Side-chain requirements of a nanobody against a transhydrogenase alpha subunit

The target was the NAD/NADP transhydrogenase alpha subunit from Bacillales.

Target sequence: MKCIAVYTNSFELFSDIFEQVINTPLADNEEKVIEGITVSESGEVPQNYIDKMKTKTEVVVMKVKDSDITILQHRDVFEIFLPEKEKVVMS

Starting nanobody, numbered sequentially: QVQLVESGGGVVQPGRSLRLSCAASGFTFSSYDMGWYRQAPGKQRELVAYISRKGLLERYADSVKGRFTISRDNSKNTMYLQMNSLKPEDTAVYYCARREPFSLEPDYWGQGTQVTVSS

The two are predicted to dock like this:
């Protein structure tokens, strides 16, 4: 499962750039800056990492409506987990 | 003129439901994230629920998770708050608010609608 890390602690700023982030191509381990926010790609992440993180009290779990995208917020990062076969198109 | 007009408030018994509406005009509604806030007497205004401009992302205060649902219909320029299992501590004036992208705070607020939960 592909993981995109968005380095901010503001849900509001995360929401501002979310659609741009998920529609921006990133290569494995690539890093870009979007609206002053660092965004990086971590390659494939195993499901057991996601399952483990969901058990932590400091982790906020979010689901994106109409998709299989899961988001974990913790500390200063929002991690977006994209299904390998899904491409979200925001129009 | 940007306008936000709340409706649907009232007096209800604990355990009942209310549905608030926020009618928006004077701006491109679908370009803005929106929120419901509330203020009880003697307390600071607090975020209750937040919804992104396309409705893909939602955030709730811990005190209302599982009981309240935010939604929006961009074709009707309207945001909603479904409030189930109401408690006396939900008593407050409820405001809808628009947030300018990349701003620290909402830039426009409605007039508020009173919700009172008492036996």
């Amino acid at each position: 499962m592909k993981c995109i890390a968005v380095y901010t602690n503001s849900f509001e700023l995360f929401s501002d750039i979310f659609e741009q982030v998920i529609n921006t191509p990133l290569a494995d381990n690539e890093e870009k800056v979007i609206e002053g926010i660092t965004v990086s790609e971590s390659g494939e992440v195993p499901q057991n990492y996601i399952d483990k993180m969901k058990t932590k009290t400091e982790v906020v779990v979010m689901k994106v409506k109409d998709s299989d995208i899961t988001i974990l917020q913790h500390r200063d990062v929002f991690e977006i987990f994209l299904p390998e076969k899904e491409k979200v198109v925001m129009s | 003129q940007v306008q936000l007009v709340e409706s649907g408030g009232g007096v209800v018994q604990p355990g009942r439901s209310l549905r608030l509406s926020c009618a928006a005009s004077g701006f491109t509604f679908s370009s803005y994230d929106m929120g419901w806030y509330r203020q009880a007497p003697g307390k600071q205004r607090e975020l209750v629920a937040y919804i992104s401009r396309k409705g893909l992302l939602e955030r709730y205060a811990d005190s209302v998770k599982g009981r309240f649902t935010i939604s929006r219909d961009n074709s009707k320029n309207t945001m909603y708050l479904q409030m189930n299992s109401l408690k006396p501590e939900d008593t407050a004036v409820y405001y809808c608010a628009r947030r300018e992208p990349f701003s620290l705070e909402p830039d426009y607020w409605g007039q508020g609608t009173q919700v009172t939960v008492s036996s």

All structures and effects on binding described here were computed predictions, and none was measured.

The first design changed Y to L at position 50 of the nanobody, in CDR2, where the tyrosine lay against target F11 and E12. The variant showed far poorer predicted binding than the starting sequence, which remained the working design. No reliable binding mode emerged, suggesting that leucine could not replace the broad aromatic ring.

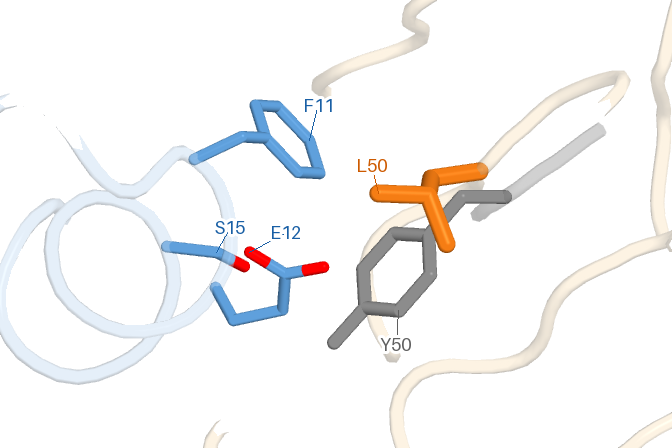
Y to L at position 50, with the old side chain in gray, the new one in orange, and target F11, E12 and S15 in blue. Only one of the repeated predictions is pictured each time, with dashes for its possible hydrogen bonds; the text goes by what most predictions agree on, which may be fewer bonds.

Mutating L to K at position 57 replaced a CDR2 residue nestled among target F11, F14, S15 and F18. Predicted target engagement fell sharply, and leucine was kept. The variant could not be placed with confidence, probably because burying a charge among three phenylalanines is costly.

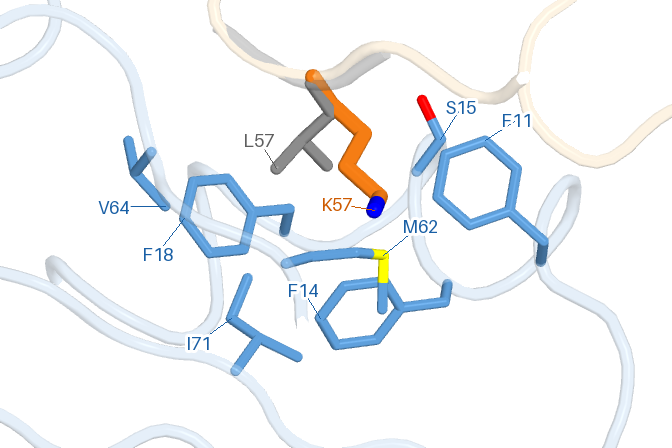
L to K at position 57, overlaid on the earlier pose, with target F11, F14, S15 and F18.

In CDR3, R to N at position 99 replaced an arginine that touched target E12, hydrogen-bonded to its backbone and formed a salt bridge with target D16. The modelled complex seemed much more loosely bound, and the mutation was dropped. Its geometry was uncertain, but a short, neutral asparagine could not have preserved the salt bridge.

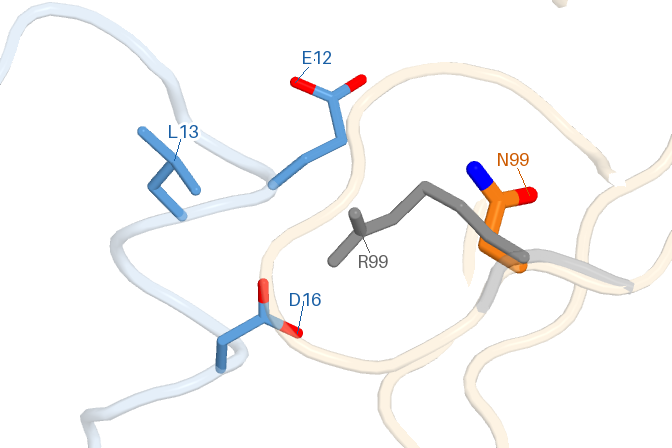
R to N at position 99, overlaid on the earlier pose, with target E12, L13 and D16.

The next design changed K to W at position 54. This CDR2 lysine lay against target E19, formed a salt bridge with it and hydrogen-bonded to the backbone of target S91. The variant showed much weaker predicted binding and was discarded. It had no dependable pose, perhaps reflecting both lost charge and added bulk.

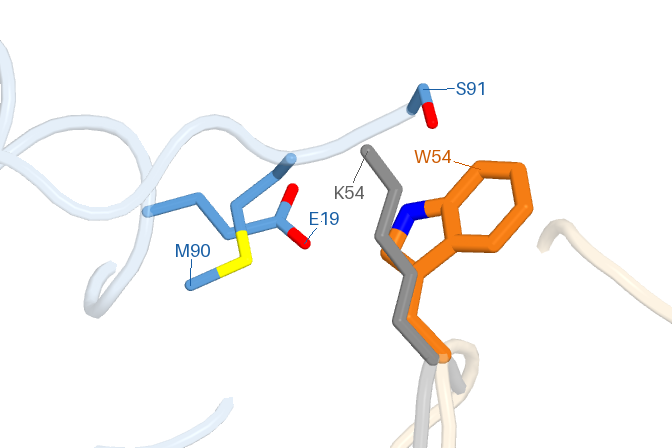
K to W at position 54, with target E19, M90 and S91.

Mutating R to L at position 59 removed a CDR2 arginine that rested on target F11 and hydrogen-bonded to target Q73. Computed engagement was reduced, so arginine stayed. The new contacts could not be established, although leucine lacks both the reach and the polar tip of arginine.

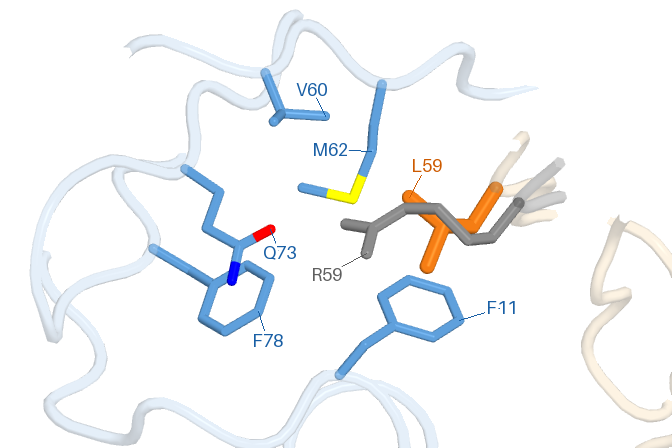
R to L at position 59, with target F11, V60, M62, Q73 and F78.

The ring beside target F11 and E12 was then exchanged by mutating Y to R at position 50. The predicted complex seemed far looser, and tyrosine was retained. Arginine might in principle have paired with target E12, but no convincing arrangement appeared, implying that charge was no substitute for aromatic packing.

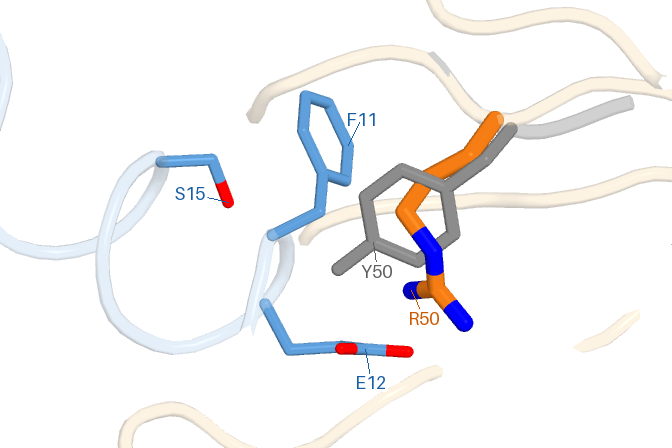
Y to R at position 50, with target F11, E12 and S15.

Another design changed R to K at position 99, where arginine engaged target E12 and D16. This variant showed better predicted binding and became the working design. Lysine lost the backbone hydrogen bond but kept the packing on target E12 and the salt bridge to D16. Elsewhere, nanobody R53, L56 and F102 gained contacts with target E19, F18 and I34, respectively, so the smaller cation may have let the loops settle differently.

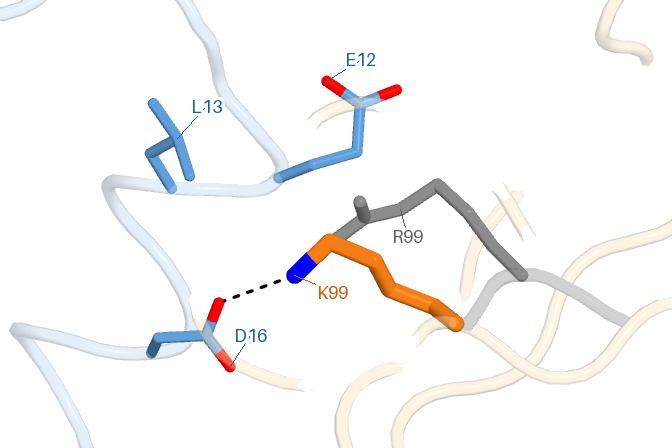
R to K at position 99, with target E12, L13 and D16.

D to N at position 33 was next combined with K to R at position 99. The CDR1 aspartate hydrogen-bonded to target S15 near the like-charged D16, while the lysine contacted target E12 and D16. Predicted engagement was greatly reduced, and neither mutation was kept. Nanobody N33 hydrogen-bonded to target D16, and nanobody Y50 to target S15, while the arginine touched target E12 without a salt bridge. Asparagine may have rearranged the polar network at the expense of that bridge.

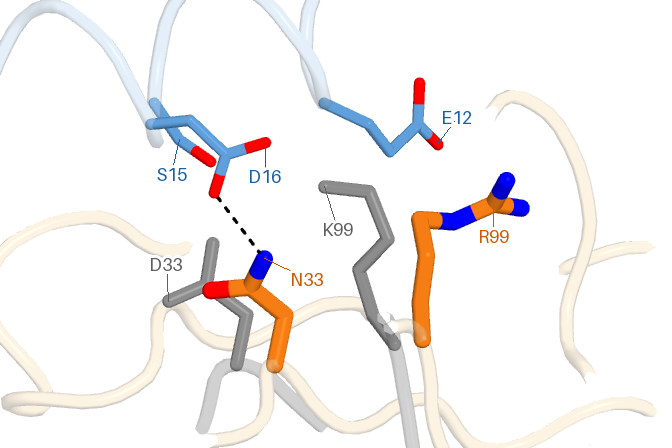
D to N at position 33 and K to R at position 99, with target E12, S15 and D16.

Mutating Y to M at position 50 again replaced the ring against target F11 and E12. With methionine, the modelled complex seemed much less tightly bound, and the working design stood. No trustworthy pose was found, suggesting that even a flexible hydrophobic chain could not mimic tyrosine.

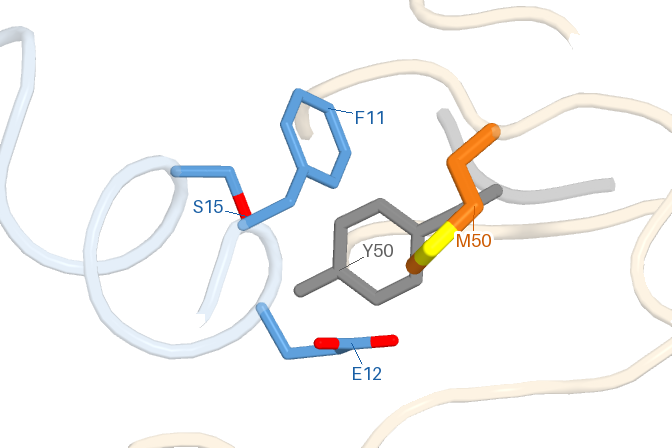
Y to M at position 50, with target F11, E12 and S15.

G to V at position 55 was paired with R to N at position 59. The glycine grazed target K65, and the arginine lay against target F11. The variant showed far poorer predicted binding and was set aside. Its placement was unresolved. Valine may have strained the CDR2 turn, or asparagine may have lost the packing, but the effects could not be separated.

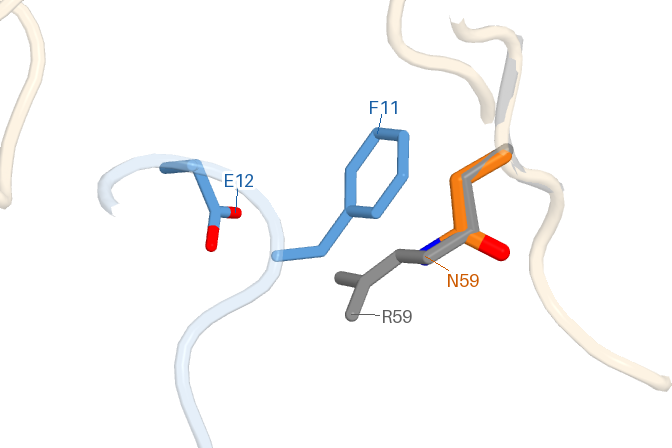
R to N at position 59, overlaid on the earlier pose, with target F11 and E12.

Mutating K to L at position 54 replaced the lysine that packed and paired with target E19. Expected engagement declined, and lysine was kept. Leucine still touched that glutamate but formed no salt bridge, which pointed to charge as the useful property here, consistent with the tryptophan result.

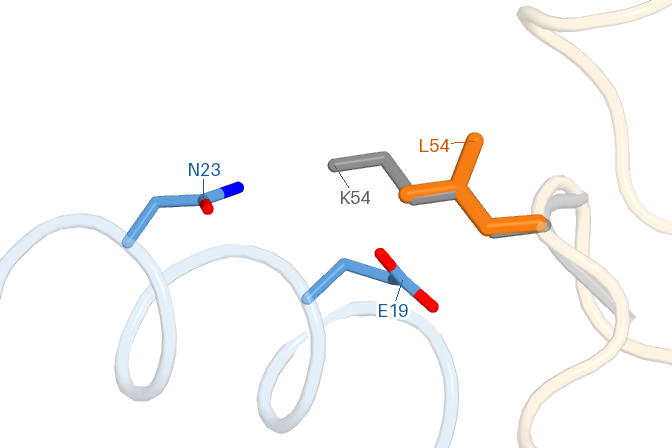
K to L at position 54, with target E19 and N23.

D to N at position 33 was then made alone, altering the hydrogen-bond partner of target S15. The computed complex seemed far more loosely bound, so aspartate remained. No reliable structure was available to explain the loss, but removing the apparent repulsion with target D16 brought no net benefit.

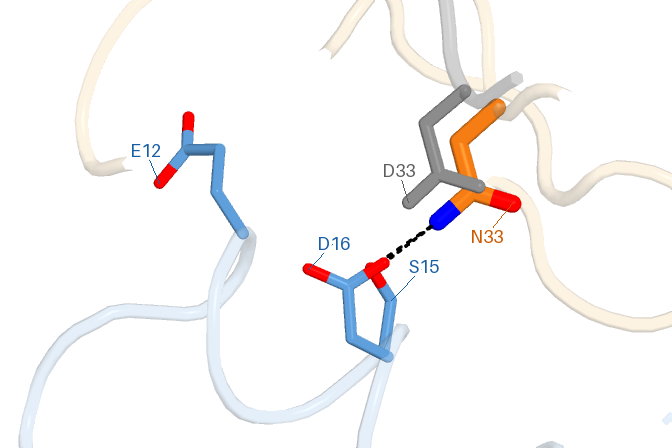
D to N at position 33, with target E12, S15 and D16.

E to L at position 58 accompanied P to G at position 101. The original residues only brushed target F11 and D16, respectively. Predicted engagement dropped steeply, and both mutations were rejected. The binding mode was uncertain, and such light contacts did not explain the result, although either residue might have supported the shape of its loop.

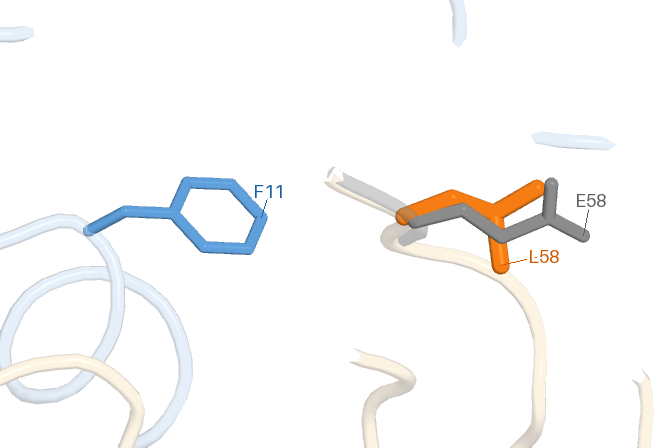
E to L at position 58, overlaid on the earlier pose, with target F11.

The following design combined K to R at position 99 with S to K at position 103. The original lysine engaged target E12 and D16, whereas the serine scarcely reached target L13. With both mutations, the modelled complex seemed more tightly bound, and this became the working design. Arginine regained its hydrogen bond to the target E12 backbone and kept the salt bridge, while nanobody K103 made no persistent contact. Nevertheless, K103 was now the only difference from the starting sequence, and it may have helped through longer-range attraction to the acidic target surface.

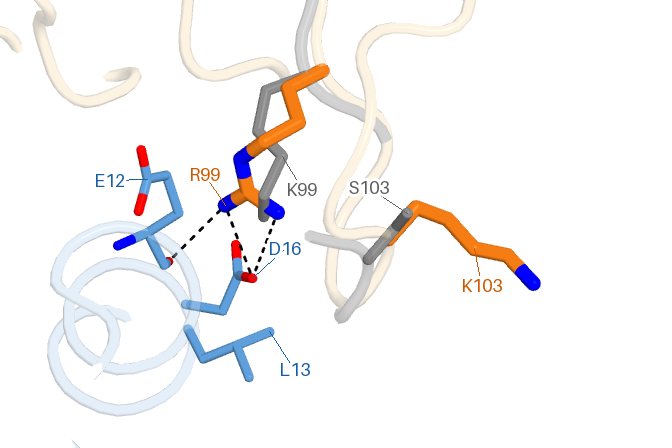
K to R at position 99 and S to K at position 103, with target E12, L13 and D16.

Mutating S to H at position 52 enlarged a CDR2 residue in marginal contact with target S15 and E19. The variant showed stronger predicted binding and was carried forward. Histidine packed against both residues, and nanobody L56 also reached target E19. Nanobody R53, F102 and L104 lost contacts with target E19, I34 and L13, respectively, but filling the space beside the target helix apparently outweighed these losses.

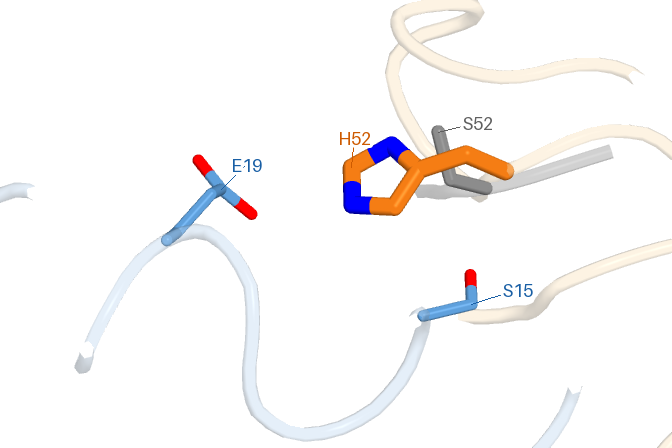
S to H at position 52, with target S15 and E19.

In CDR3, F to D at position 102 replaced a residue that lay against target D16, I17 and E35 and hydrogen-bonded to D16 through its backbone. Computed engagement was reduced, and phenylalanine stayed. Only the backbone bond survived, so the likely costs were lost packing and a negative charge near two acidic target residues.

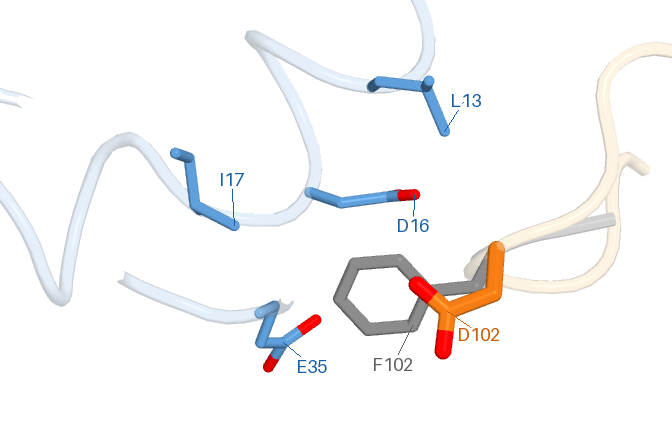
F to D at position 102, with target L13, D16, I17 and E35.

Mutating R to I at position 59 replaced the arginine contacting target F11 and Q73. The predicted complex seemed much more loosely bound, and the mutation was not adopted. Isoleucine still touched target F11, but the hydrogen bond to Q73 disappeared, and nanobody L57 lost contact with target S15. As with leucine, hydrophobicity alone appeared insufficient.

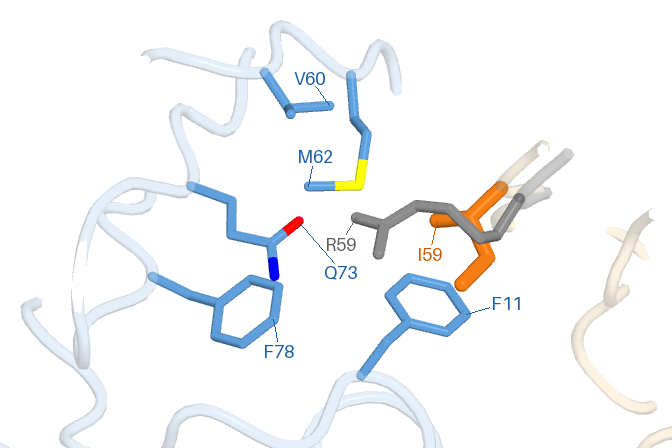
R to I at position 59, with target F11, V60, M62, Q73 and F78.

The best design overall carried S to H at position 52 and S to K at position 103, with arginine restored at position 99. Its interface was modelled with confidence, and its predicted binding was far better than that of the starting nanobody.

Final sequence: QVQLVESGGGVVQPGRSLRLSCAASGFTFSSYDMGWYRQAPGKQRELVAYIHRKGLLERYADSVKGRFTISRDNSKNTMYLQMNSLKPEDTAVYYCARREPFKLEPDYWGQGTQVTVSS

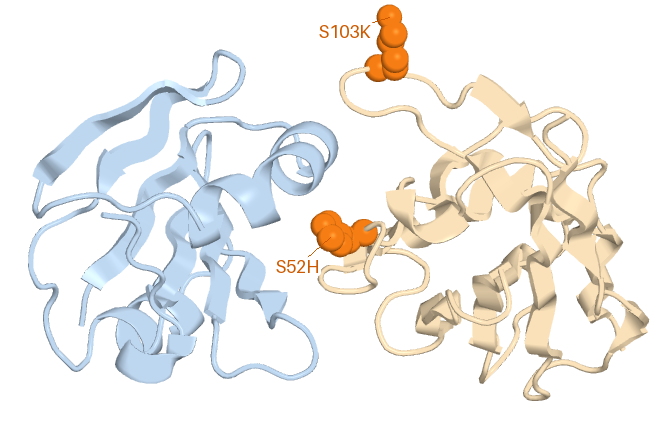
The final complex, with the target in pale blue, the nanobody in pale orange and the side chains that differ from the start as orange spheres.

Taken together, the predictions favored a binder that matched both the aromatic and the acidic parts of the target's helical stretch from F11 to E19. The aromatic part was best served by nanobody Y50, a nonpolar L57 and a long, polar R59 reaching target Q73. The acidic part favored cations, with nanobody K54 facing target E19 and arginine or lysine at position 99 facing target D16. Histidine at position 52, phenylalanine at 102 and a nearby lysine at 103 were also preferred. Nanobody R53 and L56 made further contacts but were never varied. The predictions argued against replacing the aromatic side chains at 50 and 102, placing a charge at 57, shortening the arginine at 59, or neutralizing positions 33, 54 or 99, even where a charge looked unfavorable in the structure.